Scientist: The target is aminopyrimidine aminohydrolase from Stella.

Target sequence: MTAGFSLSAALRFDNHEGWVRATSHRFVQELGSGTLDDRVLRGYLVQDYAFVGTLTSLVGLAIARAPTMAGKRLFAGFAAVLTSDENTYFERCFDSLGVPPADRTAPVLWSESQQFLDLLIAAGEGGYADILSVLLPAEWIYLDWASAEAAKAPVRFEHAEWIHLHAVPAFADFVNAVAREFDAATTLLDDAGRQRVADRFRAMVELEGAFFDATYR

Starting minibinder: DLISLIIAGEPSVSELADMLKEYLEENGITEKEFFDMFQERVAGMEHQYEYPQRLFNVLDELQRRQ

Predicted complex (target, then binder):
Amino acid sequence: MTAGFSLSAALRFDNHEGWVRATSHRFVQELGSGTLDDRVLRGYLVQDYAFVGTLTSLVGLAIARAPTMAGKRLFAGFAAVLTSDENTYFERCFDSLGVPPADRTAPVLWSESQQFLDLLIAAGEGGYADILSVLLPAEWIYLDWASAEAAKAPVRFEHAEWIHLHAVPAFADFVNAVAREFDAATTLLDDAGRQRVADRFRAMVELEGAFFDATYR
Amino acid sequence: DLISLIIAGEPSVSELADMLKEYLEENGITEKEFFDMFQERVAGMEHQYEYPQRLFNVLDELQRRQ
């Protein structure tokens, strides 16, 4: 009784065009080939790093609102990854790329970055299904493009490690588990609720592509 | 059959995309109809959330060719 009610798969299918625009974007292809311009990478990382706190807070809300201990454990594990002081990638990249301290702690956000934050915050004001409606596409898109680029082995750690972080089996397992949680959480929604989570899902998919576009301005 | 090949991930995404394009044309069905058939086939399987990704890889390949 799950195929006709796999809303995650249905929404992925419905957002097929925006998904491919994001997962086949110039940014990820140049990252994989090792040809991504340092100016583009620097801008991307400065903006992306600004999301980490808000994302972590949203994951905390997912823990709070998960109806089962298994769901709570899933997101507690992800929160541990997000908050680990073993995660040195951003700081090492900032050092390598010459990012000044002010840009690490108080950057001027792009419109697209603000829209990302607004979407995360709005989802956090909703229920468990609302939170997952933005988390799922955000992480699933990253799994998809990183998996597609995983074999290219660019020589710079800034390129290679970002791909690796999102292509490991543990991350694939996480994304699949979030899809299961989303499908379970959405079974009791009425038509309005399903439309709301579909709208959030689409907004996140479109923002992923738009954010990559913005890095080239 | 084609669904079984996509589930197995063989022979390759590019070859599966060729096969899918021909299958859709020969049977006069849409990608959505095929997606629904695929989802019905994998429903309740132990790896239910892994197999749709293999179909999406093939569908994404067809879109990239357009």

Colleague: All structures and outcomes here are computed, and none has experimental support.

Scientist: The first trial is p.Phe56Leu. The binder's Phe56 lies against the target's Ala9, Arg12, Phe13 and Trp140.

Colleague: This variant is predicted to bind much more weakly. Leucine keeps Arg12 and Phe13 but loses Ala9 and Trp140, and the binder's Tyr49 loses its hydrogen bond to target Asp183. Leucine probably cannot span the surface that the ring covers.

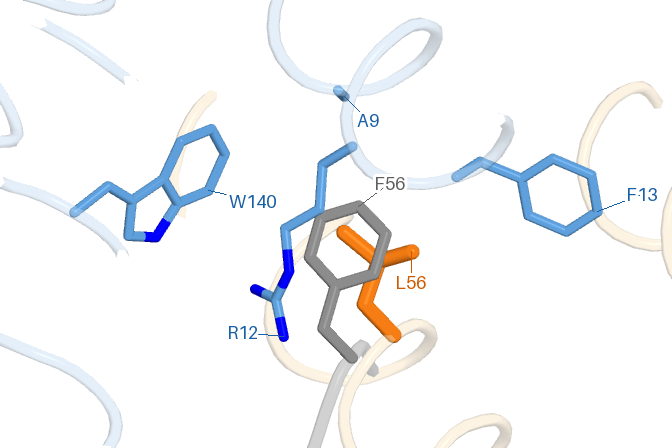
The p.Phe56Leu site with target Ala9, Arg12, Phe13 and Trp140, showing the old side chain in gray, the new in orange and target residues in blue. These views use one predicted model apiece and draw its polar contacts as dashes; the description keeps to bonds found in a majority of the models.

Scientist: What about p.Ala43Glu, at a binder loop position with no lasting target contact?

Colleague: Predicted binding is about the same. Glutamate touches target Gly4 and hydrogen-bonds to its backbone, but a bond to an exposed loop may merely replace one with water. Alanine stays.

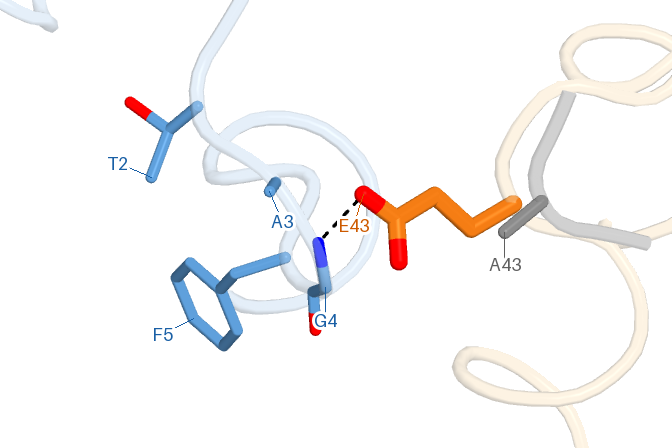
The p.Ala43Glu site with target Thr2, Ala3, Gly4 and Phe5.

Scientist: In the binder's fourth helix, Leu59 rests against target Phe13. How does p.Leu59Arg fare?

Colleague: The calculation strongly disfavors it. Arginine touches Phe13 and His16 and hydrogen-bonds to the Phe13 backbone, while the binder's Gln63 loses target Val20. A long, charged side chain seems a poor replacement for hydrophobic packing here.

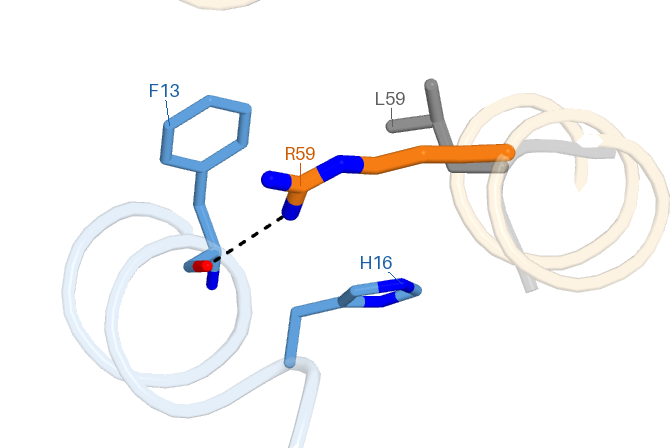
The p.Leu59Arg site with target Phe13 and His16.

Scientist: Glu31, in the binder's third helix, also touches target Phe13. What does p.Glu31Arg do?

Colleague: The predicted affinity hardly moves, so glutamate remains. Arginine touches Phe13 too, suggesting that the contact depends on the side chain's carbon stem, whatever the charge at its tip.

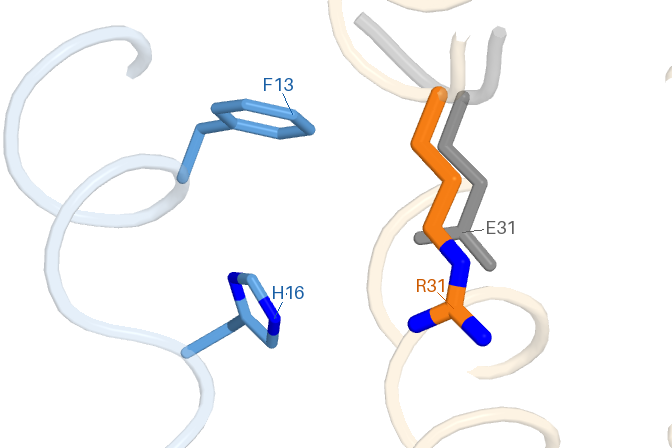
The p.Glu31Arg site with target Phe13 and His16.

Scientist: Take p.Gln53Glu. The binder's Gln53 hydrogen-bonds to target Trp140 and Asp144.

Colleague: That is expected to be a far weaker binder. Both bonds disappear, and a negative charge now sits near Asp144. Glutamine's amide can donate a hydrogen bond to aspartate, whereas glutamate probably repels it.

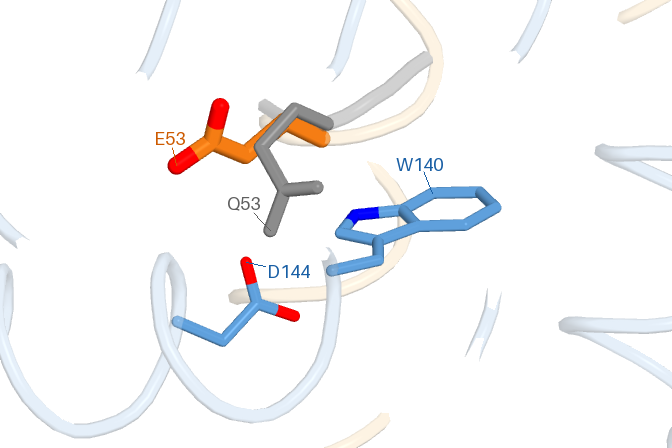
The p.Gln53Glu site with target Trp140 and Asp144.

Scientist: And p.Phe56Glu, replacing the ring that contacts target Ala9, Arg12, Phe13 and Trp140?

Colleague: By the model, it is far less likely to bind. The binder cannot be placed with confidence, so there are no contacts to interpret. Burying a charge on this largely hydrophobic patch is presumably costly, even with Arg12 nearby.

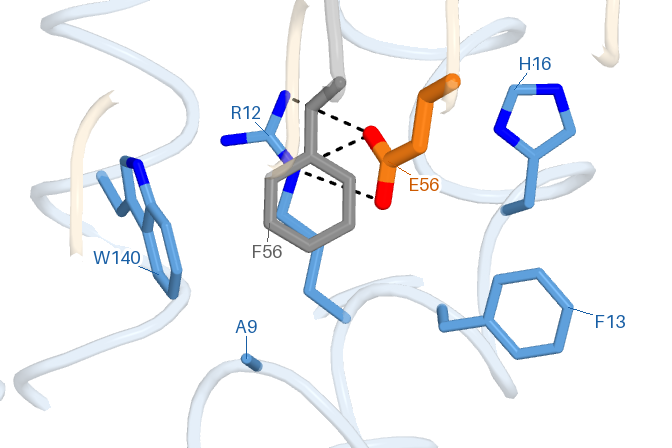
The p.Phe56Glu site with target Ala9, Arg12, Phe13, His16 and Trp140.

Scientist: The binder's Tyr49 meets target Ala179, Arg180 and Asp183, hydrogen-bonding to the aspartate. What happens with p.Tyr49Leu?

Colleague: The computed outcome is essentially unchanged. Leucine settles against target Trp140, Asn176 and Ala179, which may offset the lost Asp183 bond and the loss of binder Gln53's bond to Asp144. Tyrosine is retained.

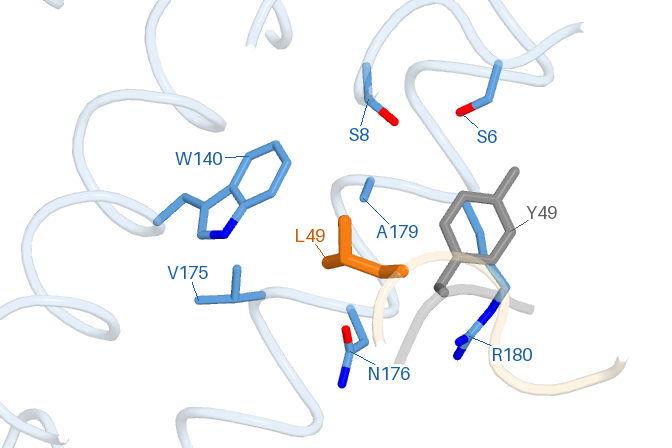
The p.Tyr49Leu site with nearby target residues including Trp140, Asn176, Ala179 and Arg180.

Scientist: How about p.Phe56Trp, at the binder position facing target Ala9, Arg12, Phe13 and Trp140?

Colleague: It is computed to be highly unfavorable. Tryptophan touches Arg12, Phe13 and His16 but misses Ala9 and Trp140, and the binder's Gln53 loses its bonds to Trp140 and Asp144. The larger ring apparently fits differently and disturbs its neighbor.

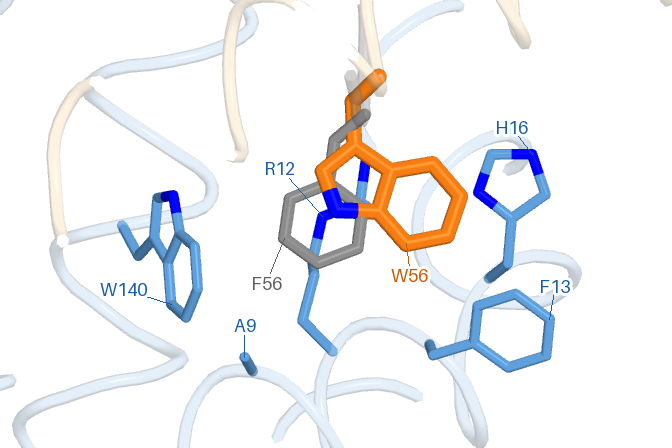
The p.Phe56Trp site with target Ala9, Arg12, Phe13, His16 and Trp140.

Scientist: Met45 lies in a binder loop and makes no consistent contact with the target. What comes of p.Met45Glu?

Colleague: The variant is predicted to bind more tightly and becomes the working design. Glutamate makes no consistent contact either. The binder's Asp60 moves away from the like charge of target Asp144, though Gln53 loses its bond to that residue. These contacts don't clearly explain the gain; perhaps glutamate suits an exposed loop better.

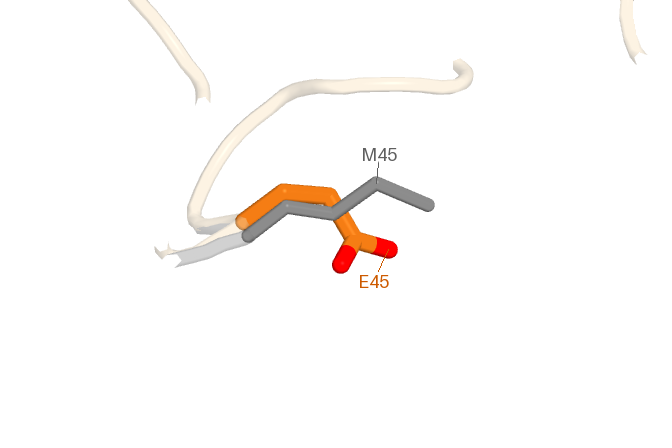
The p.Met45Glu site, with no target residue near enough to draw.

Scientist: On that background, consider p.Gln39Trp. The binder's Gln39 only grazes target Ser6 and Ala9.

Colleague: The model expects a weaker binder, so glutamine stays. Tryptophan spreads over target Gly4, Phe5, Ser6 and Ala9 and hydrogen-bonds to the Gly4 backbone, but the binder's Phe35 loses Ala10. The added bulk may unseat the third helix.

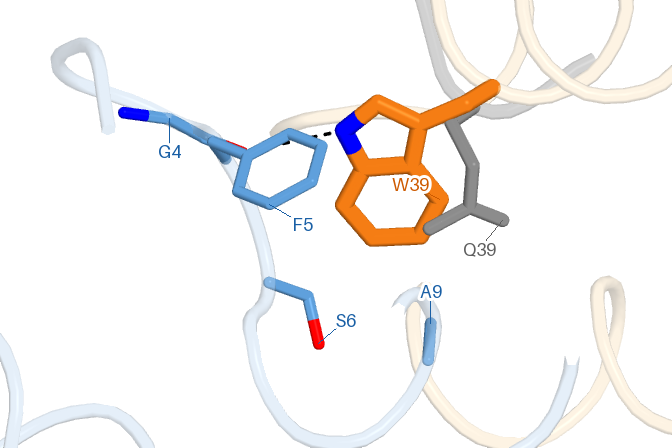
The p.Gln39Trp site with target Gly4, Phe5, Ser6 and Ala9.

Scientist: What does p.Phe56Met give in place of the ring's contacts with target Ala9, Arg12, Phe13 and Trp140?

Colleague: Predicted binding is much weaker. Methionine reaches Arg12, Phe13 and His16, and other contacts rearrange, with binder Glu31 leaving Phe13 and Phe35 leaving Ala10. Like leucine and tryptophan, it misses Ala9 and Trp140, so phenylalanine's particular shape seems to matter.

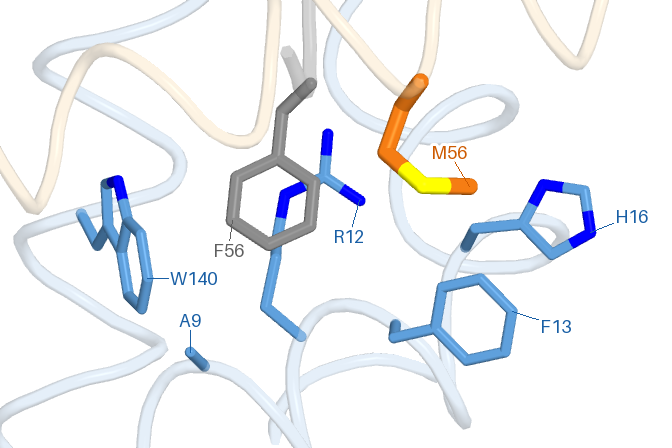
The p.Phe56Met site with target Ala9, Arg12, Phe13, His16 and Trp140.

Scientist: Near the binder's C-terminus, Gln63 touches target His16, Glu17 and Val20 and hydrogen-bonds to His16. And with p.Gln63Leu?

Colleague: The calculation favors it, and it joins Glu45 in the working design. Leucine gives up the hydrogen bond but keeps the same neighbors. A nonpolar side chain probably suits Val20 and the face of the histidine ring better.

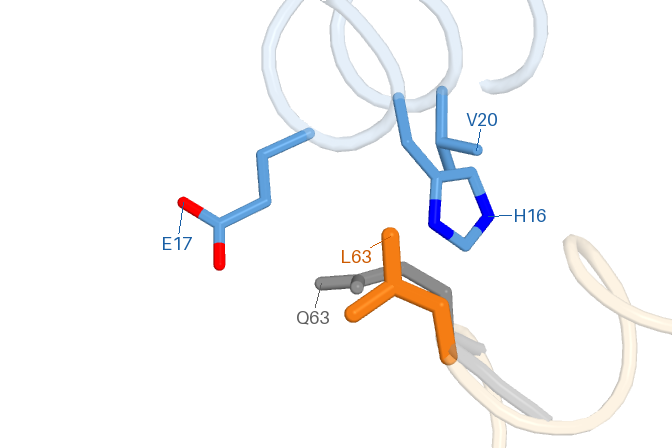
The p.Gln63Leu site with target His16, Glu17 and Val20.

Scientist: Pro52, in the binder's fourth helix, has no persistent target contact. How does p.Pro52Gln turn out?

Colleague: It is expected to be a stronger binder, so Gln52 is carried forward. Glutamine touches target Ala9, and the binder's Gln48 gains a hydrogen bond to the Gly4 backbone, although Asp60 is again near target Asp144. Removing proline also restores a backbone hydrogen-bond donor, which may steady the helix.

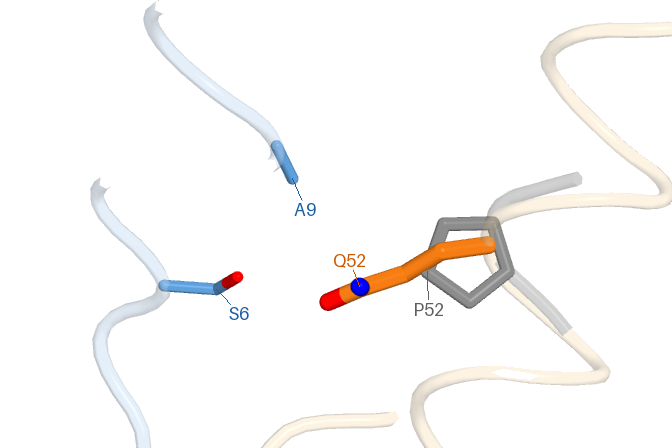
The p.Pro52Gln site with target Ser6 and Ala9.

Scientist: In this working design, the binder's Ala43 touches target Gly4. What about p.Ala43Thr?

Colleague: The calculation has no real preference, and alanine is kept. Threonine still meets Gly4, while the binder's Gln52 loses Ala9. Together with the glutamate result, this suggests a tolerant loop position.

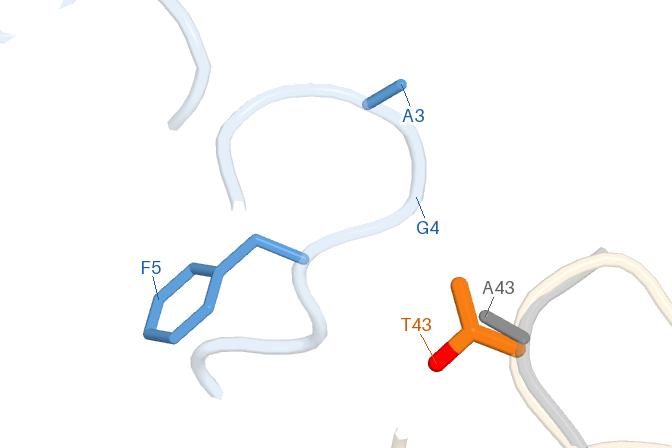
The p.Ala43Thr site with target Ala3, Gly4 and Phe5.

Scientist: Consider p.Leu59Ala. The binder's Leu59 contacts target Phe13, and its backbone now hydrogen-bonds to His16.

Colleague: By the model, this variant is less likely to bind. Alanine holds neither contact. With arginine also disfavored, the position appears to need a nonpolar side chain long enough to reach Phe13.

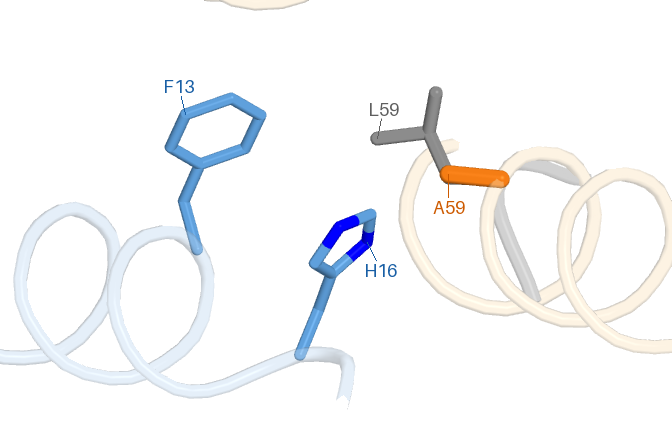
The p.Leu59Ala site with target Phe13 and His16.

Scientist: What of p.Gln39Glu, where the binder's glutamine just brushes target Ser6 and Ala9?

Colleague: Binding is predicted to be much the same, so glutamine remains. Glutamate makes equally light contact, and the binder's Gln52 gains a hydrogen bond to Ser6. This edge seems to accept a charge more readily than tryptophan's bulk.

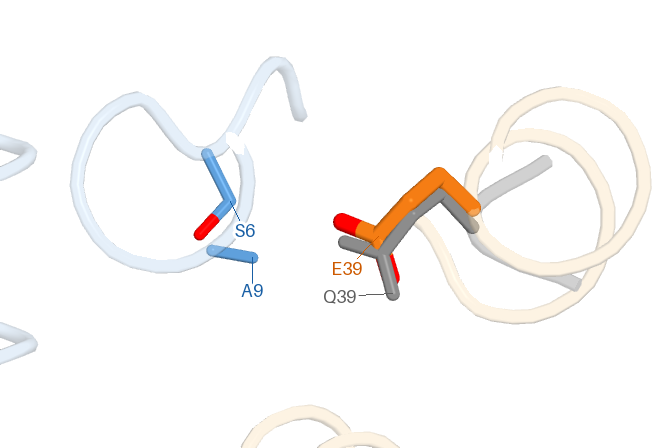
The p.Gln39Glu site with target Ser6 and Ala9.

Scientist: The binder's Tyr49 now lies against target Asn176, Ala179, Arg180 and Asp183, still hydrogen-bonded to Asp183. What does p.Tyr49Phe do?

Colleague: It is computed to be about neutral, and tyrosine stays. Phenylalanine lacks the hydroxyl and sits against target Trp140, Val175, Asn176 and Ala179. As with leucine, different hydrophobic packing seems to compensate for the Asp183 bond.

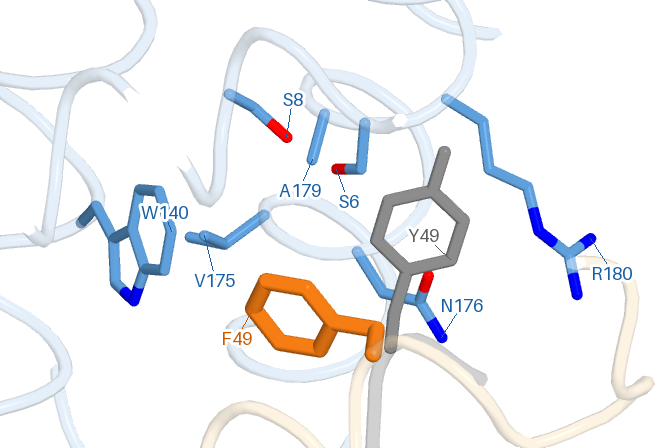
The p.Tyr49Phe site with nearby target residues including Trp140, Val175, Asn176 and Ala179.

Scientist: Which design comes out best overall?

Colleague: The one with the substitutions p.Met45Glu, p.Pro52Gln and p.Gln63Leu. It is predicted to bind much more tightly than the starting design, with a confidently modelled interface.

Final sequence: DLISLIIAGEPSVSELADMLKEYLEENGITEKEFFDMFQERVAGEEHQYEYQQRLFNVLDELLRRQ

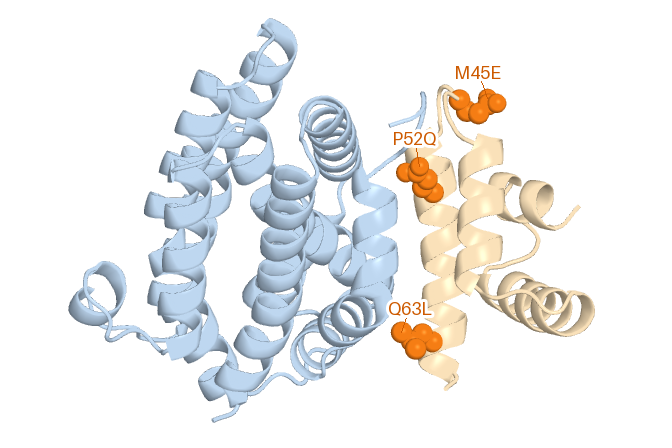
The final complex, with the target in pale blue, the binder in pale orange and the side chains that differ from the start as orange spheres.

Scientist: So what does this target want from a binder?

Colleague: The predictions favor hydrophobic cover around the target's Phe13. Binder Phe56 is central, bridging Ala9, Arg12, Phe13 and Trp140. Leu59 supports it at Phe13, and Leu63 extends the cover to His16 and Val20. Binder Phe35, Lys32 and the Asp60 salt bridge to target Arg12 also contribute contacts, but no trial changes those residues.

On the binder's polar side, the predictions favor neutral Gln53 beside target Trp140 and Asp144, glutamine over proline at 52, and glutamate over methionine at 45. Position 49 accepts tyrosine, phenylalanine or leucine, and positions 31 and 43 tolerate the changes tried. The calculation disfavors every tested replacement of Phe56, arginine or alanine at 59, a negative charge at 53, and tryptophan's bulk at 39.